Biochemist: The target is a bacterial secretion system C-terminal sorting domain-containing protein, possibly just one domain of it: MHLTLMDAVGVSDENINPSNYKLYAPYPNPFNPITTIQYQLPERSNVSISIYDMNGRFVKNLINNTQNAGLRSIQWDATNHKALNVTAGVYLYKIEAGTFIDTKKMVLLK

The starting design is a 68-residue minibinder: DEAEILFELLEMIDELISEGRFDVAEELFNLFNSMLKDYAKKNGDDDEKVRRLRRIARRIYRRYKRLQ

Predicted complex (target, then binder):
């Protein structure tokens, strides 16, 4: 016997906030010149997402604010903090959300 | 680690070839070649990882040429 009461009150995976923090692989990857970075927040969090080049040099902060729980996304258009195009290559994106920290790589093509 | 990045690029190239995305694979090959050239300058042509990267890249490149 399943818990039909839970189904009737609308408790489902689609209506429930994520249970954990997660940083997803960007899509598309490789990209030219726009990619989407998805992440999920299990609770209201102060979120910072930053881009670095392969040498660890700062490129751009994409977001630095408080966000509610849920599945979130943001785009990067391959520009730096001065709104200038960056060169093709490997880049890192780093999320800091409360105590959660993760970093992934992405590849920009011309 | 820079070598790890180069191995990851080769995996991505191989996947793109399998998906039939040959134009994207070729562009990624060009980026890989540039990065491998710099890596080999730093570490030497006899470096074990340089030799492995070249061997794998040659295998993937032959497959790419055969399929297009």
């Amino acid at each position: 016997m399943h818990l039909t009461l839970m189904d009737a009150v609308g408790v489902s995976d689609e209506n429930i906030n994520p249970s954990n923090y997660k940083l997803y692989a960007p899509y598309p990857n490789p990209f030219n010149p726009i990619t989407t970075i998805q992440y999920q927040l299990p609770e209201r969090s102060n979120v910072s997402i930053s881009i670095y080049d392969m040498n660890g040099r700062f490129v751009k902060n994409l977001i630095n604010n408080t966000q509610n729980a849920g599945l979130r996304s943001i785009q990067w258009d391959a520009t730096n903090h001065k709104a200038l195009n960056v060169t093709a290559g490997v880049y890192l994106y780093k999320i800091e959300a409360g105590t959660f920290i993760d970093t992934k790589k992405m590849v920009l093509l011309k | 680690d820079e070598a790890e990045i180069l191995f990851e690029l080769l995996e991505m190239i191989d996947e793109l070839i399998s998906e039939g995305r040959f134009d994207v694979a070729e562009e990624l090959f060009n980026l890989f070649n540039s990065m491998l050239k710099d890596y080999a300058k730093k570490n030497g042509d006899d470096d074990e990882k340089v030799r492995r990267l070249r061997r794998i890249a040659r295998r993937i490149y032959r497959r790419y040429k055969r399929l297009q």

How does it sit on the target?

Structural biologist: The predictions give it no reliable placement. All structures and binding effects here are computed, so experiments might show something different.

Biochemist: What does E8D do in the binder's first helix?

Structural biologist: Without a settled pose, E8 has no assignable partner. Predicted binding is about unchanged, so the start remains the current lead. D8 forms a salt bridge with target K105, but this brings no evident gain.

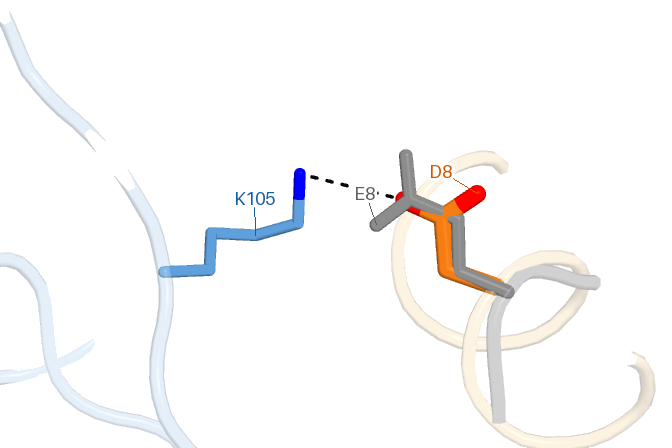
E8D beside target K105, with the old side chain gray, the new one orange and target residues blue. Each close-up shows one of several predicted models, with close polar atoms joined by dashes; some don't hold up in repeat predictions, and the text doesn't count them.

Biochemist: And the same shortening in helix 2, E27D?

Structural biologist: E27's contacts are equally uncertain. The variant is expected to bind about as well and is not kept. It retains the negative charge and still lacks a dependable pose.

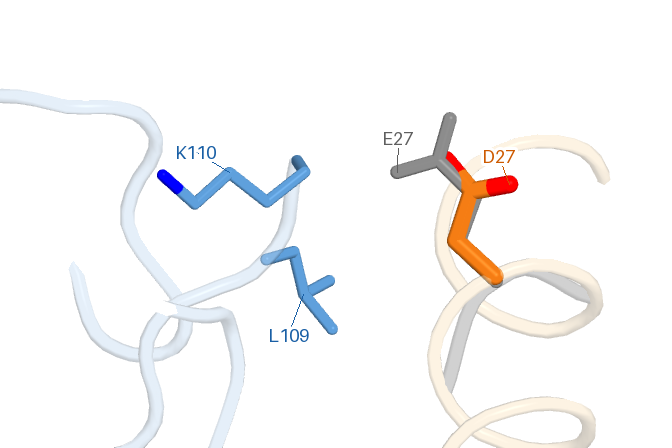
E27D with target L109 and K110.

Biochemist: What about M12K in helix 1?

Structural biologist: M12 has no trustworthy contacts to compare. This is expected to be a weaker binder, so the start stays. The pose remains unresolved, leaving only a guess that charge suits this position less than a hydrophobic chain.

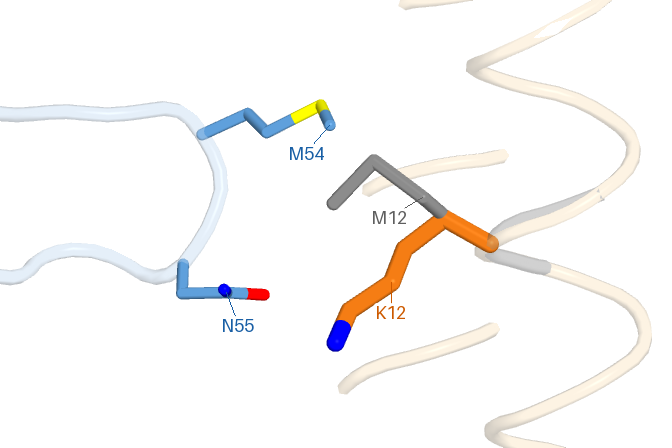
M12K near target M54 and N55, with the old binder laid onto the new pose.

Biochemist: Suppose the charge at 27 is reversed, with E27R?

Structural biologist: Again, the glutamate has no defined partner. We expect a stronger binder, and it becomes the current lead. The design now has a credible pose, with R27 grazing target L109 and K110. Since aspartate made no difference, shedding the negative charge or gaining reach may be what helps.

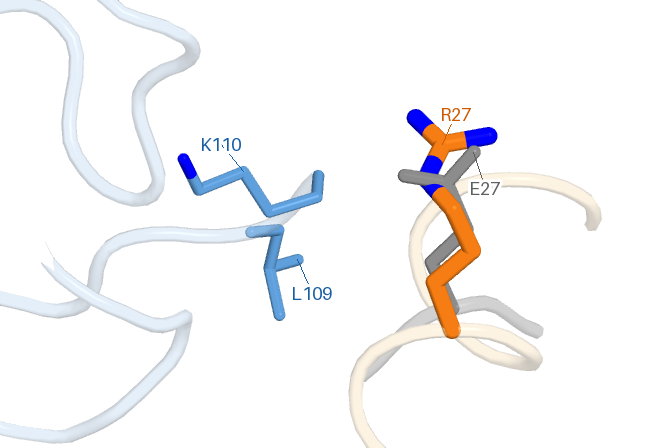
E27R with target L109 and K110.

Biochemist: How does E26K+S34R fare?

Structural biologist: Neither helix 2 residue touches the target consistently. The pair is expected to give a stronger binder and is carried forward. The new side chains make no lasting contact either, so the interface doesn't explain the gain.

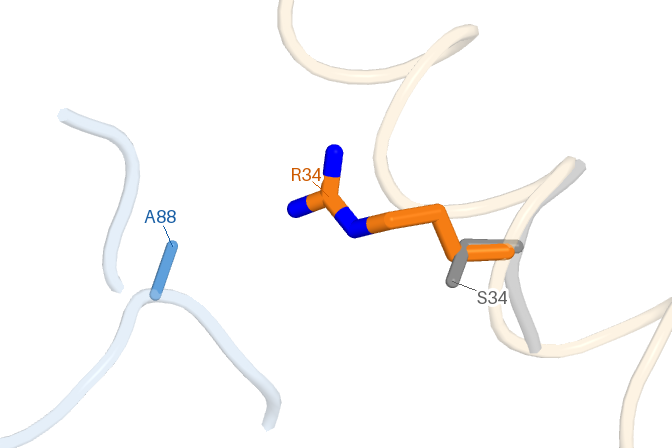
S34R with target A88.

Biochemist: What happens with L9Q+M12A+L28K+L31A?

Structural biologist: In the current lead, L9 rests on target V90, M12 on target P30 and V107, L28 on target L109, and L31 on target G89 and L109. The variant is expected to be a much weaker binder and is dropped. Its pose becomes uncertain. Shrinking these side chains or making them polar probably dismantles a hydrophobic face, though no single substitution can be blamed.

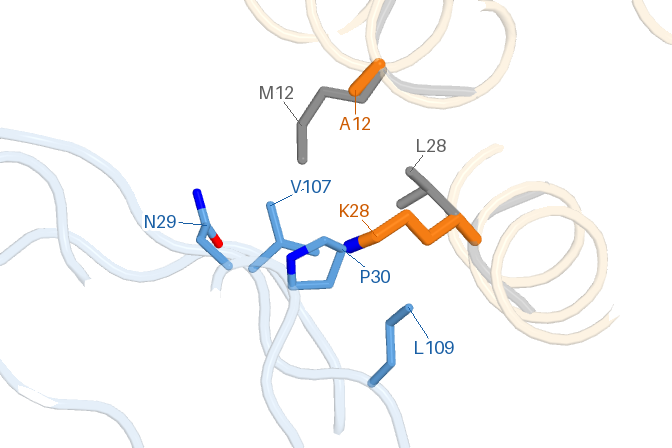
M12A and L28K with target N29, P30, V107 and L109, the variant laid onto the earlier design's pose.

Biochemist: And L31S alone?

Structural biologist: L31 lies against target G89 and L109. A far weaker binder is expected, so the leucine stays. This one change costs the design its reliable placement. Glycine's lack of a side chain leaves room that leucine can fill, whereas serine is probably too small and polar.

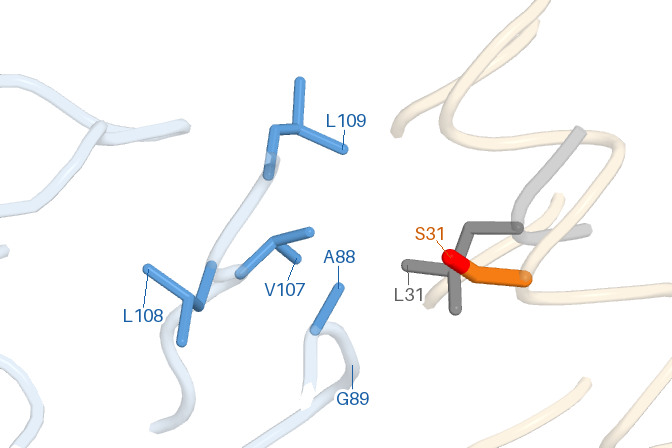
L31S with target A88, G89, V107, L108 and L109.

Biochemist: What about an aromatic ring, with M12Y?

Structural biologist: M12 nestles against target P30 and V107. With tyrosine, the design is expected to be a much weaker binder, and it is set aside. No clear pose survives. Taken with the lysine result, this suggests the site prefers a flexible, nonpolar chain to either a charge or a rigid ring.

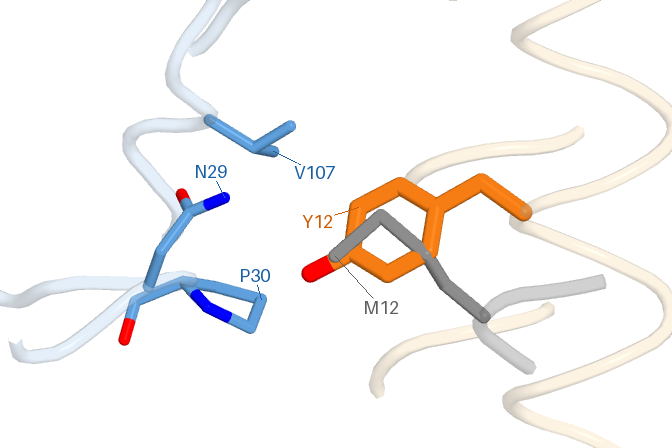
M12Y with target N29, P30 and V107.

Biochemist: What comes of D1S+S18D+V24T+D47E?

Structural biologist: Only V24, in helix 2, brushes the target, at P30 and L109. S18 in helix 1 and loop residues D1 and D47 have no regular partners. This combination is expected to be a stronger binder and takes over as the current lead. T24 makes the same faint contacts and the others gain none, so the cause is unclear.

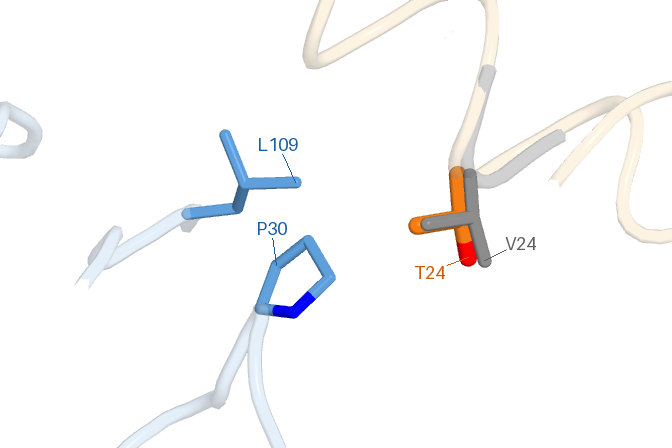
V24T with target P30 and L109.

Biochemist: How about I5M+L31H?

Structural biologist: I5, in helix 1, leans on target V90 and K105, while L31 covers target G89 and L109. We expect a far weaker binder and keep neither substitution. The placement turns unreliable. A polar histidine at 31 would fit the pattern seen with serine, but I5M may contribute too.

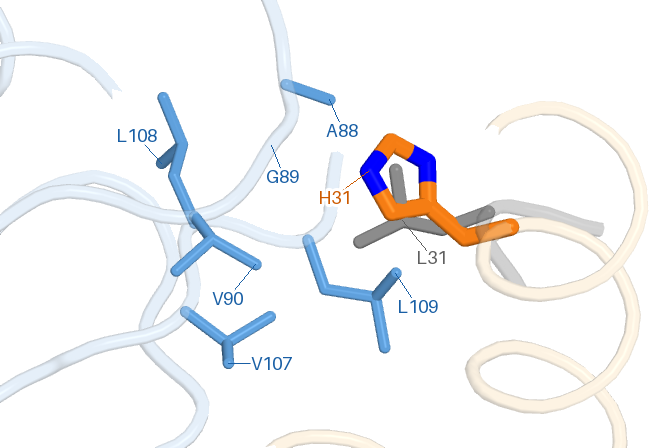
L31H with target A88, G89, V90, V107, L108 and L109.

Biochemist: Does I13L matter?

Structural biologist: I13 sits in helix 1 without persistent target contact. The variant is expected to be a stronger binder, making it the current lead. L13 doesn't engage the target either, but binder L16 now packs against target P30, and R27 against target L109. Leucine may subtly adjust how the helices sit.

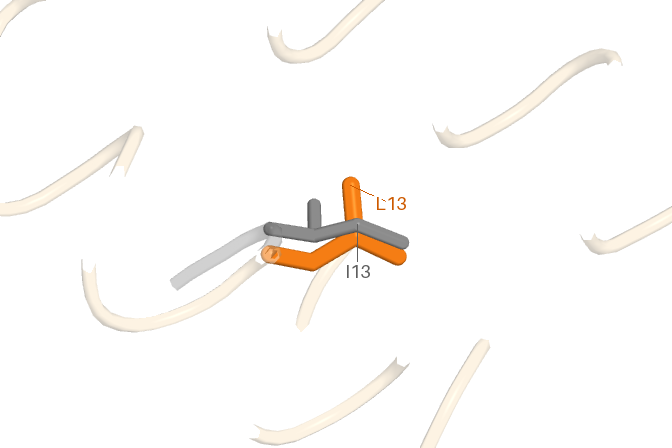
I13L, with no target residue close enough to be drawn.

Biochemist: What if two charged residues become leucines, in E8L+R27L?

Structural biologist: E8 forms a salt bridge with target K105. R27 lies along target L109 and hydrogen-bonds to the backbone of target K110. A much weaker binder is expected, and both originals stay. L8 only skims K105, while L27 keeps the L109 contact without the hydrogen bond. Binder I5 also gains contact with target M54 as E2 loses it. Removing both polar links is the likely cost.

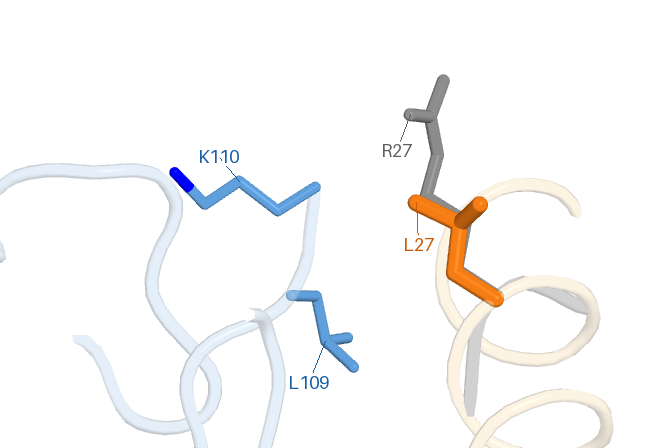
R27L with target L109 and K110.

Biochemist: And K37R in helix 2?

Structural biologist: K37 has no stable partner on the target. Predicted binding is essentially the same, so the current lead stands. R37 finds no partner either, and the charge is preserved.

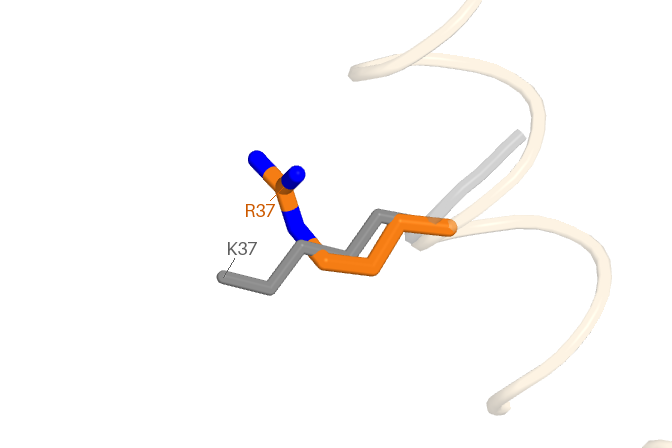
K37R, with no target residue near enough to show.

Biochemist: What does I60V do in helix 3?

Structural biologist: I60 makes no sustained target contact. The variant should be a comparable binder by prediction, and it isn't adopted. V60 also stays off the interface, where losing one methyl group seems tolerable.

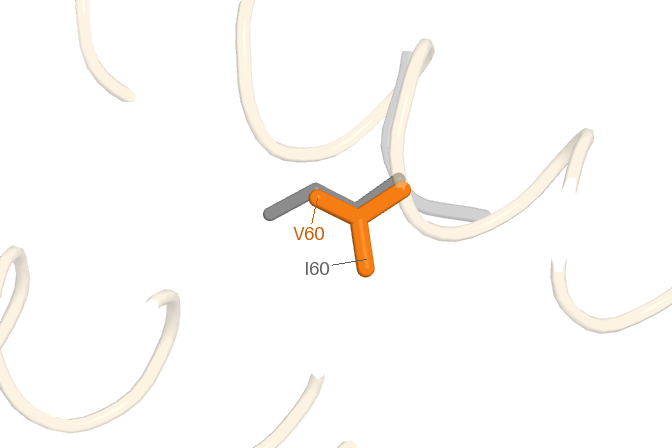
I60V, with no target residue within drawing range.

Biochemist: What about R27D+L28S+L31F+R34D, all in helix 2?

Structural biologist: R27 and L28 both contact target L109, and R27 also bonds to the target's K110 backbone. L31 meets target G89 and L109, and R34 just reaches target A88. This is expected to be a far weaker binder and is discarded. It has no dependable pose. Two new acids, a smaller residue and a bulkier one plausibly disrupt this face, but their effects can't be separated.

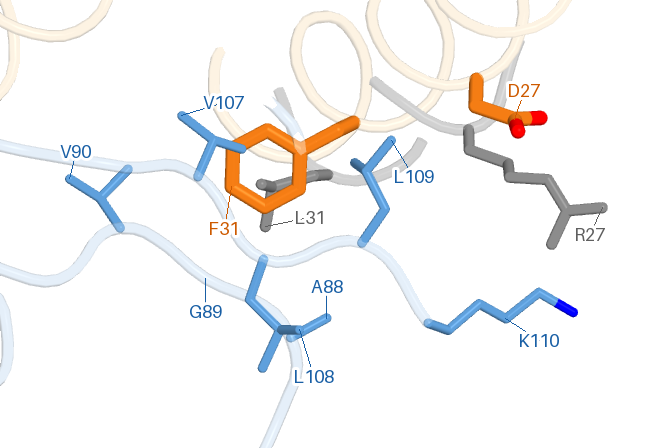
L31F and R27D with target A88, G89, V90, V107, L108, L109 and K110.

Biochemist: And R27L+L28A?

Structural biologist: Both original residues press on target L109, with R27 adding its backbone hydrogen bond to target K110. The pair is expected to make a weaker binder, so the current lead holds. L27 touches L109 and K110, and A28 still reaches L109. The missing hydrogen bond and alanine's smaller surface could each matter. The decline is milder than with E8L+R27L, hinting that E8's salt bridge is valuable.

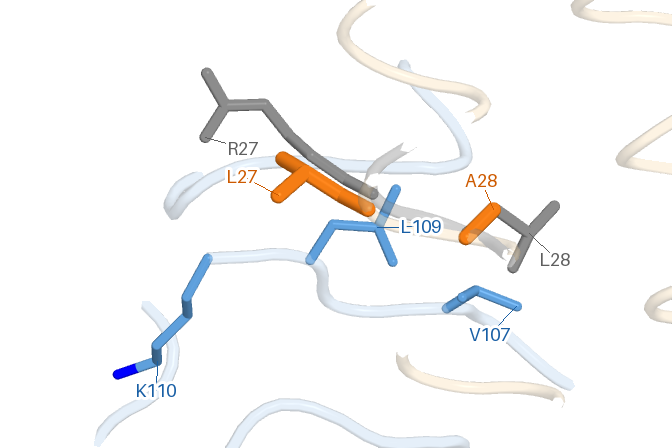
R27L and L28A with target V107, L109 and K110.

Biochemist: What is the effect of E2F+I5Q+L9M+R27H?

Structural biologist: In helix 1, E2 touches target M54, I5 target V90 and K105, and L9 target V90 and V107. R27 engages target L109 and K110. We expect a much weaker binder and carry nothing forward. F2 retains M54, and H27 keeps both the packing and the hydrogen bond. However, Q5 trades V90 for M54, while M9 loses V107 and scarcely meets V90. Poorer coverage of those target valines is a plausible cause, though not an isolated one.

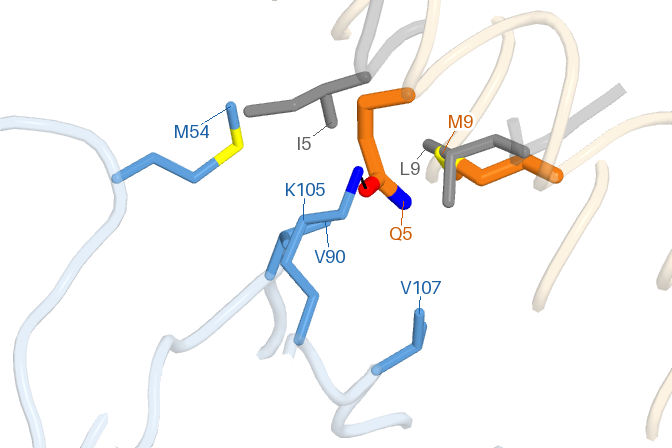
I5Q and L9M with target M54, V90, K105 and V107.

Biochemist: Which design comes out best overall?

Structural biologist: The one carrying D1S+I13L+S18D+V24T+E26K+E27R+S34R+D47E. It has a confidently modelled interface and is expected to be a much stronger binder than the start. Its sequence is: SEAEILFELLEMLDELIDEGRFDTAKRLFNLFNRMLKDYAKKNGDDEEKVRRLRRIARRIYRRYKRLQ

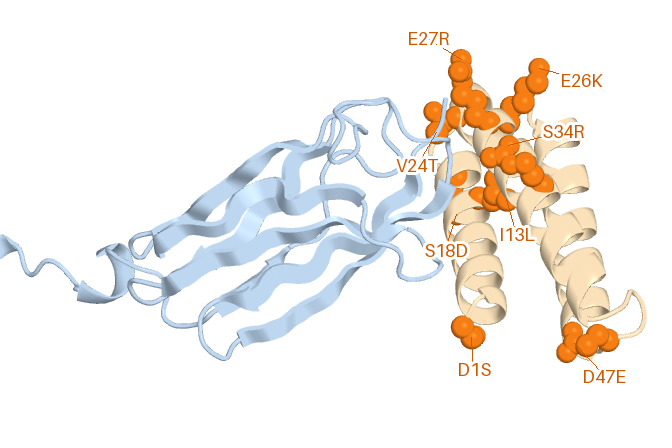
The final complex, with the target pale blue, the binder pale orange and side chains that differ from the start as orange spheres.

Biochemist: So what does this target want from a binder?

Structural biologist: The predictions favor two helices laying nonpolar side chains across the target's strands and neighboring loops. In helix 1, I5 and L9 cover target V90, L9 and M12 meet target V107, and M12 and L16 rest on target P30. In helix 2, L28 and L31 hold target L109, L31 also covers target G89, and M35 contacts target M54 and V90.

Around that patch, they favor an acid at binder position 8 for target K105, and arginine at 27 to lie along target L109 and bond to the K110 backbone. The evidence from single substitutions argues against serine at 31, lysine or tyrosine at 12, and an acid in place of arginine at 27. Combined substitutions also caution against making 5, 9 or 28 polar, or stripping away both polar links. Positions off the interface, such as 13, can improve predicted binding, but the hydrophobic face is best preserved.